User: An exposed phenylalanine sits on a helix of this Borrelia variable large family protein, with leucines and glutamates nearby. How does a 71-residue minibinder fit against it?

Target sequence: MIYQEFVKMDMQDFISNDLSKRYYRNEITYKDFEYLESNFNLKLEMLERGLKPEIVSVSNEVFLVRRAIEINKIELKQDIFKTIAIRKAIDSGLKIVKEAMKINANDTSYKSWSEHP

Starting binder: QTNEEIKKNAKKLRKKYRKERRKLEKKRKKAIKKRKKSGGGGEPSPEEEAIIQKMLKLLFKYELKMNKIIQ

Structure prediction before any mutation:
């Protein structure tokens, strides 16, 4: 099962679950492949140097955390953009109301002064 | 297995993987050029996606082989 293949790569459950969903939907990108390949190459390099694979697991966790931070950063930027757009809409609406109040005040002044019957 | 056998087997595994990976990368680059000649945008073609799936399957195959070295 594809989920188990990702677990065998020492990936955390939430990453394995996301990649498994995208795999079944044929949504694995070349960038996703490069990430997985870099982990594989790192493990091989450590074995070639006689280093313990446990170090690779820590390096993989750091990489996953950095990726999650980058995704959260993108999501936050999107939320900030939406907030700015809402603020601009509110400011534009307030401008329209202020102009309408200004026009009404002038009209009231004129009608009062003219004493129109 | 000795440390030296593990190092030797890891080096052999990397060489075999790189050979097969290079073949798939050449096919992927050809598919990208074909998409660009057809006026395709930035979205991967079905051919490119199929090659990426083959690259992923190759990676899984070699991950399993690497885990056997570690045992």
């Amino acid at each position: 099962m594809i989920y188990q293949e990702f677990v065998k790569m020492d990936m955390q459950d939430f990453i394995s679950n996301d990649l498994s969903k995208r795999y079944y939907r044929n949504e694995i990108t070349y960038k996703d492949f490069e990430y997985l390949e870099s982990n594989f190459n790192l493990k091989l390099e450590m074995l070639e140097r006689g280093l313990k694979p446990e170090i690779v697991s820590v390096s993989n966790e750091v990489f996953l955390v950095r990726r999650a931070i980058e995704i959260n950063k993108i999501e936050l930027k999107q939320d900030i953009f939406k907030t700015i757009a809402i603020r601009k809409a509110i400011d534009s609406g307030l401008k329209i109301v202020k102009e309408a109040m200004k026009i009404n005040a002038n009209d009231t002044s004129y009608k009062s002064w003219s004493e129109h019957p | 297995q000795t440390n030296e056998e593990i190092k030797k087997n890891a080096k052999k595994l990397r060489k075999k993987y790189r050979k097969e990976r290079r073949k798939l990368e050449k096919k992927r680059k050809k598919a990208i050029k074909k998409r660009k000649k057809s006026g395709g945008g930035g979205e991967p073609s079905p051919e490119e996606e199929a090659i990426i799936q083959k690259m992923l399957k190759l990676l899984f195959k070699y991950e399993l082989k690497m885990n056997k070295i570690i045992q």

Reply: Both binder helices touch that residue, target F40. The first also runs along target E37, L44, L47 and E48, while the second reaches M9, Y23 and F33. All structures here are computed, and every verdict on binding is a prediction from a modeled interface rather than a measurement.

User: Take I6F, A10D and Y62M in the binder. I6 touches target L47, A10 touches L47 and E48, and Y62 lies against F40.

Reply: Predicted affinity falls, so the start remains the working design. F6 reaches target L51 instead, and M62 stays on F40. D10 puts a negative charge beside target E48, a plausible source of repulsion, though no mutation is tested alone.

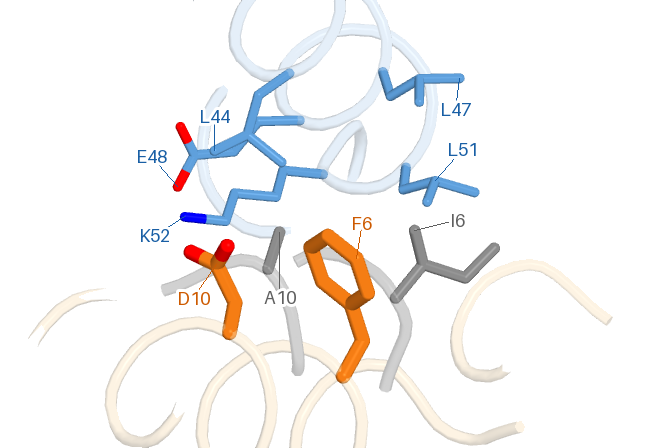
A10D and I6F near target L47, E48 and L51, with old side chains gray, new ones orange and target residues blue. The close-ups each come from a single predicted structure, whose polar contacts are dashed; a bond that most other predictions lack is treated as absent in the text.

User: What about K7R with I52T? K7 rests on target E48, and I52 on target Y30.

Reply: The pair is predicted to strengthen binding and becomes the working design. R7 hydrogen-bonds to the target's E48 backbone and touches G50, while T52 only grazes the Y30 region. Arginine's extra hydrogen-bond donors may suit this helix end, but either mutation could be responsible.

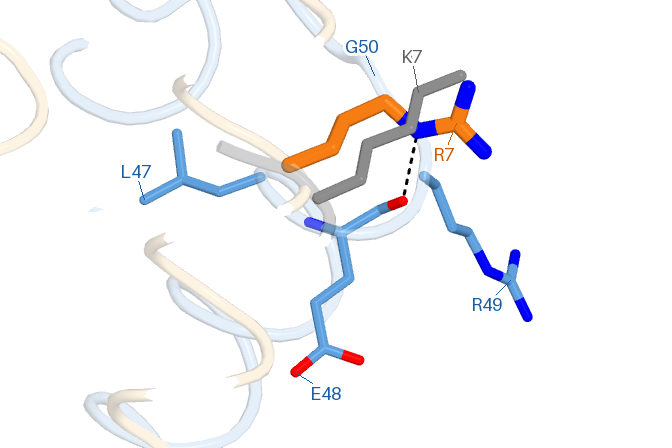
K7R beside target L47, E48, R49 and G50.

User: Now add A10Q, K11L and E25K. A10 touches target L47, K11 touches E48, and E25 hydrogen-bonds to Y30.

Reply: Predicted affinity falls sharply. All three new residues merely brush the target, and binder I6 and R7 lose contacts too. A side chain larger than alanine at position 10 may keep the first helix from settling close.

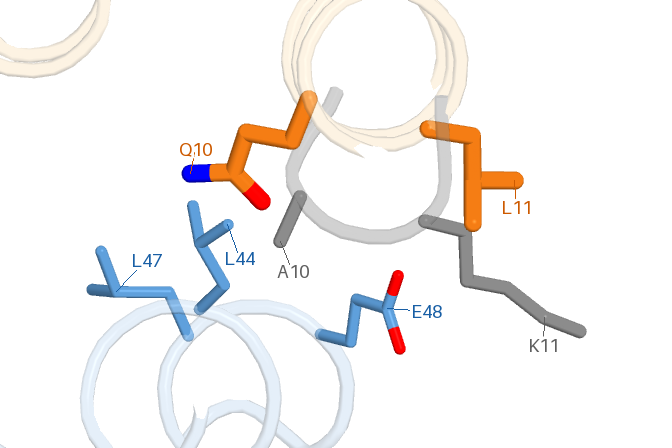
A10Q and K11L facing target L44, L47 and E48.

User: And L56H with Y62H? L56 nestles against target Y23 and I28, and Y62 against F40.

Reply: This mutant is predicted to be strongly deleterious. It has no reliably modeled placement, so its contacts are unknown. Polar histidines may be a poor match for these hydrophobic surfaces.

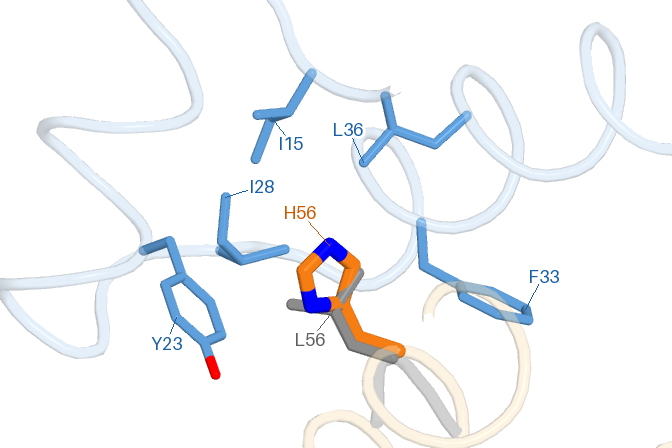
L56H overlaid on the working design's pose, near target Y23, I28, F33 and L36.

User: Consider K11E, L59T and L64R. K11 touches target E48, L59 sits among F33, L36, E37 and F40, and L64 meets D10 and F14.

Reply: Together they are predicted to weaken binding. E11 still touches target E48 and R64 gains a salt bridge to E5, but T59 retains only F40. Threonine is probably too short and polar to fill leucine's place.

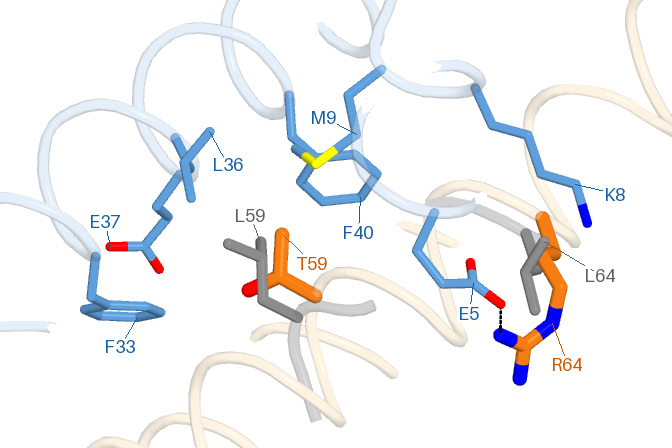
L59T and L64R with target E5, K8, F33, L36 and F40.

User: How do E49K, E63K and M66Y fare? E49 has no stable contact. E63 touches target F14 and F40 and forms a salt bridge with K43, while M66 lies across F40, K43, L44 and L47.

Reply: Predicted affinity rises, and all three join the working design. K63 forms a salt bridge with target D10, hydrogen-bonds to the K8 backbone and touches M9 and F40, although it sits near the positive K43. Y66 keeps methionine's partners, and K49 just grazes target N26. The new polar links and a broad ring on a hydrophobic patch may both help, but their effects cannot be separated.

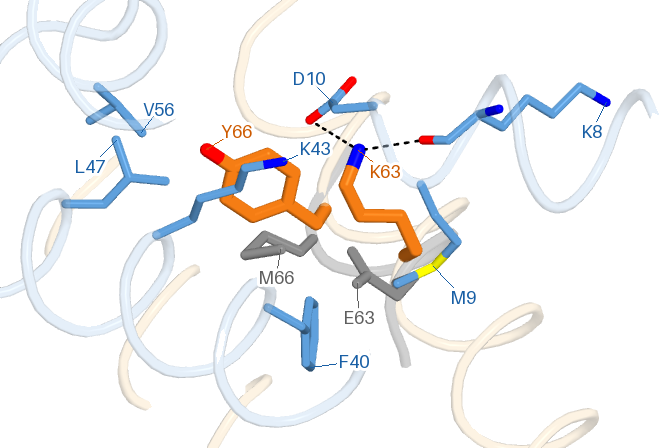
M66Y and E63K among target K8, D10, F40, K43 and L47.

User: From there, try T2S and L56M. T2 makes no lasting contact, and L56 now touches target F6 and Y23.

Reply: The prediction is weaker binding. S2 stays clear of the target, while M56 reaches Y23, I28, F33 and L36. Binder L59 loses target M9 and K63 loses its backbone hydrogen bond, so methionine's longer reach may disturb its neighbors.

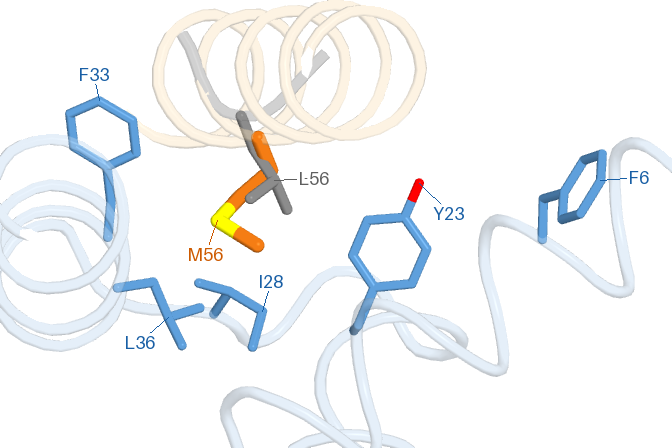
L56M near target F6, Y23, I28, F33 and L36.

User: Suppose L56M comes with N3E instead. N3 hydrogen-bonds to the backbone of target G50.

Reply: Predicted affinity falls here too. E3 loses that bond, and binder I70 slips off target P53. M56 touches F6 along with its new partners, so a wider spread of contacts need not mean a better fit.

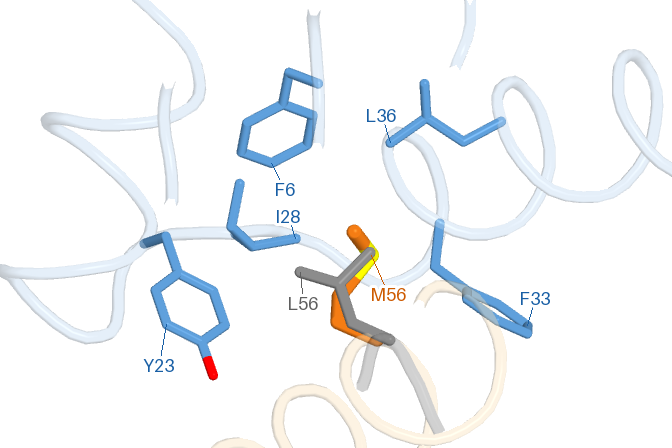
L56M with target F6, Y23, I28, F33 and L36.

User: What if L56M accompanies R7Q and S38A? R7 contacts target G50 and the E48 backbone, while S38 has no regular partner.

Reply: That is also predicted to be deleterious. Q7 preserves arginine's contacts, A38 stays off the interface, and M56 spreads as before. The contacts do not explain the decline, but L56M is the common suspect, perhaps because flexible methionine costs more to hold in place.

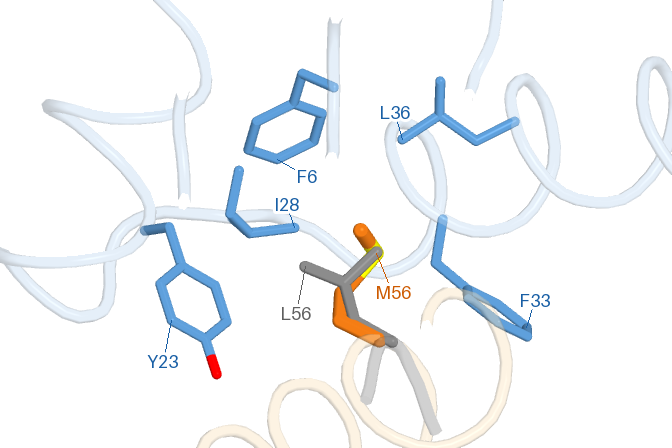
L56M amid target F6, Y23, I28, F33 and L36.

User: What do N3H and F60Y do? N3 bonds to the target's G50 backbone, and F60 lies against target E5, F6 and M9.

Reply: They are predicted to weaken binding greatly. H3 moves to target K52, Y60 loses F6, and binder K63 gives up its links to K8 and D10. Tyrosine's added hydroxyl may fit poorly here and displace nearby residues.

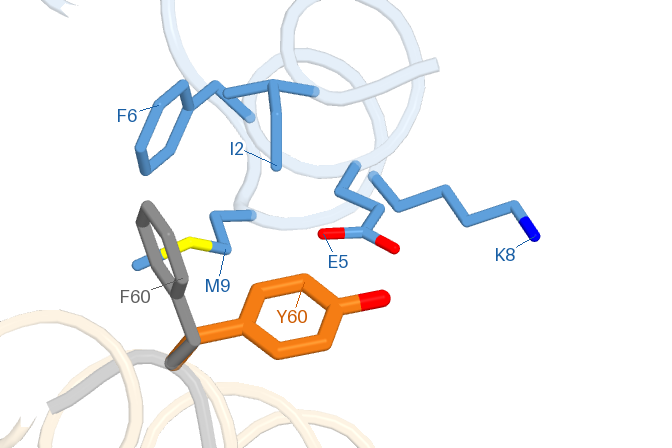
F60Y beside target E5, F6, K8 and M9.

User: Take K11R and Y17I. K11 touches target E48, while Y17 hydrogen-bonds to E37 and leans on both E37 and F40.

Reply: The pair is predicted to be neutral, and the working design stays. R11 remains on target E48, and I17 keeps F40 without the hydrogen bond. Hydrophobic contact may be enough at position 17.

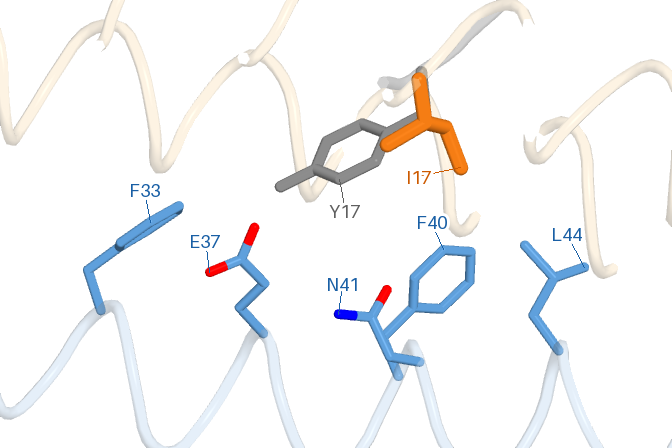
Y17I near target F33, E37, F40 and L44.

User: How about R21H, L59M and Y62R? R21 hydrogen-bonds to target Y30 and forms a salt bridge with E37. L59 contacts M9, F33, L36, E37 and F40, and Y62 also touches F40.

Reply: Predicted affinity falls steeply. The binder shifts position, H21 and R62 have no stable partners, and M59 hardly reaches target F40. Losing polar anchoring and hydrophobic packing together probably unseats it.

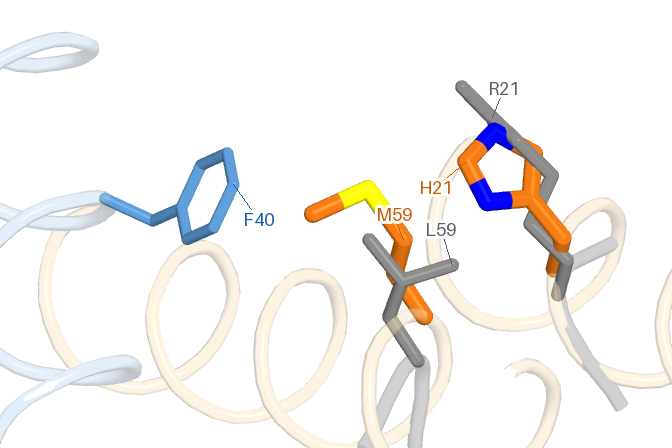
L59M and R21H near target F40, with the earlier binder overlaid on the mutant's pose.

User: And Y17S with L59V? Y17 contacts target E37 and F40, and L59 spans the patch from M9 to F40.

Reply: A large loss of affinity is predicted. S17 only skims target F40, V59 keeps just M9 and F33, and binder R21 and E25 lose their hydrogen bonds to Y30. Shortening both side chains likely leaves F40 poorly covered.

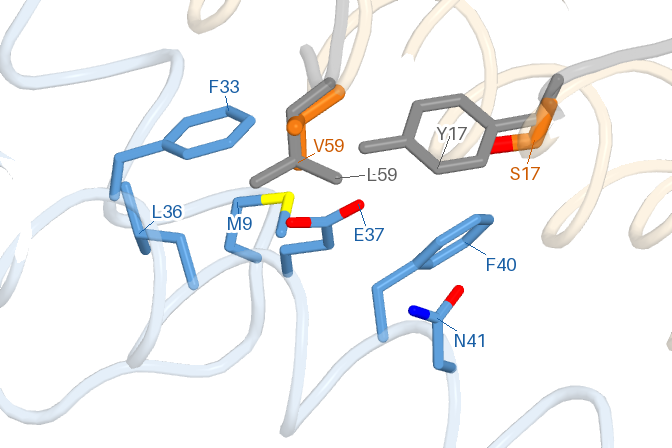
L59V and Y17S with target M9, F33, E37 and F40.

User: Consider R7Q with K49R. R7 contacts target G50 and the E48 backbone, and K49 grazes N26.

Reply: Predicted affinity is essentially unchanged, so neither is kept. Both new residues reproduce the old contacts. Glutamine can also donate a hydrogen bond, suggesting that position 7 does not need a charge.

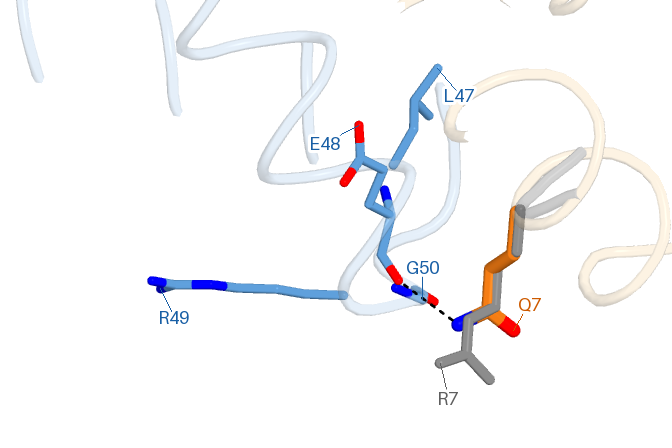
R7Q beside target L47, E48, R49 and G50.

User: What happens with R21G, F60M and N67S? R21 links to target Y30 and E37, F60 rests on E5, F6 and M9, and N67 brushes K8.

Reply: This mutant is predicted to bind far more weakly. None of the new residues holds a contact, and binder L59 loses target M9. Glycine removes the salt bridge and may loosen the helix, while methionine lacks phenylalanine's flat packing surface.

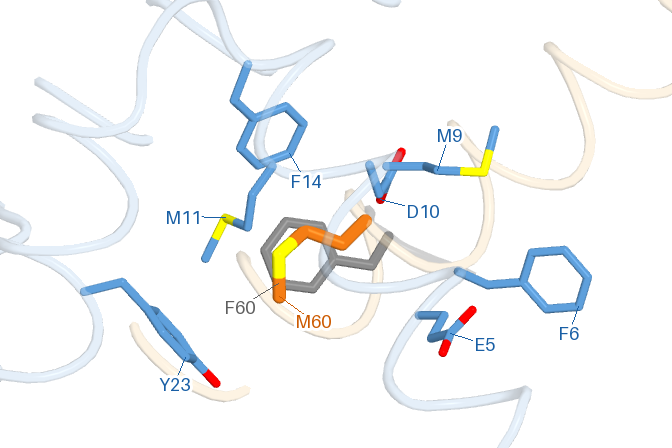
F60M near target E5, F6, M9 and Y23.

User: And N3I with R7V? N3 hydrogen-bonds to the backbone of target G50, while R7 bonds to that of E48 and touches G50.

Reply: The predicted effect is neutral, and the working design stands. I3 lies against target G50 and K52, and V7 against E48. Both hydrogen bonds disappear, so they seem dispensable, at least when packing replaces them.

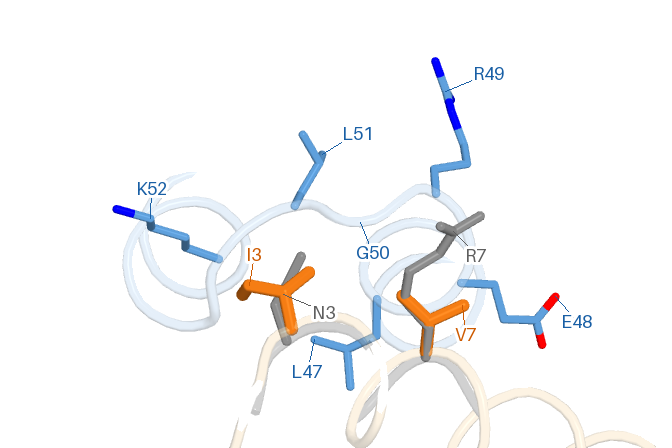
R7V and N3I near target E48, G50, L51 and K52.

User: Which design comes out best?

Reply: The one carrying K7R, E49K, I52T, E63K and M66Y. It is predicted to bind far more strongly than the start, with a confidently modeled interface.

Final sequence: QTNEEIRKNAKKLRKKYRKERRKLEKKRKKAIKKRKKSGGGGEPSPEEKAITQKMLKLLFKYKLKYNKIIQ

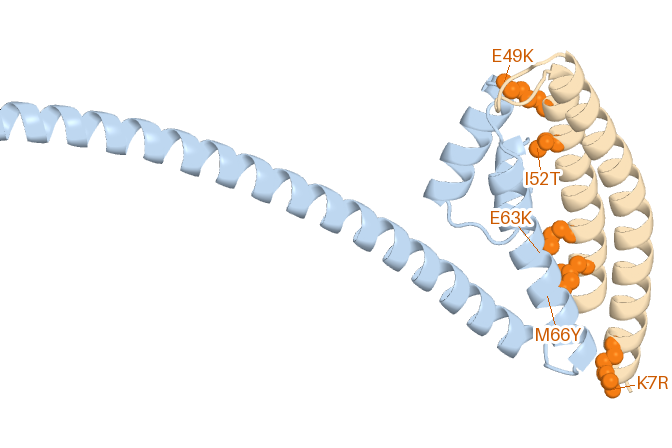
The final complex, with the target pale blue, the binder pale orange and side chains that differ from the start as orange spheres.

User: So what does this target want from a binder?

Reply: The predictions favor hydrophobic coverage of target F40 and its surroundings, bordered by polar links. Since the mutations come in groups, individual preferences are inferences.

On the binder's second helix, they favor leucine at 56 against target F6 and Y23, leucine at 59 between M9, F33 and F40, phenylalanine at 60 on F6 and M9, and tyrosine at 62 on F40. Tyrosine at 66 and lysine at 63, reaching target D10, arrive together in a predicted gain.

On the first helix, they favor a small residue at 10 against target L47, a sizable hydrophobic or aromatic one at 17 against F40, and arginine at 21 for E37 and Y30. Positions 3, 7 and 11 tolerate some variety.

They argue against an acid at binder position 10 beside target E48, methionine or histidine at 56, and shorter or more polar replacements at 59. Even modest swaps such as L59M and F60Y appear only in mutants with much lower predicted affinity.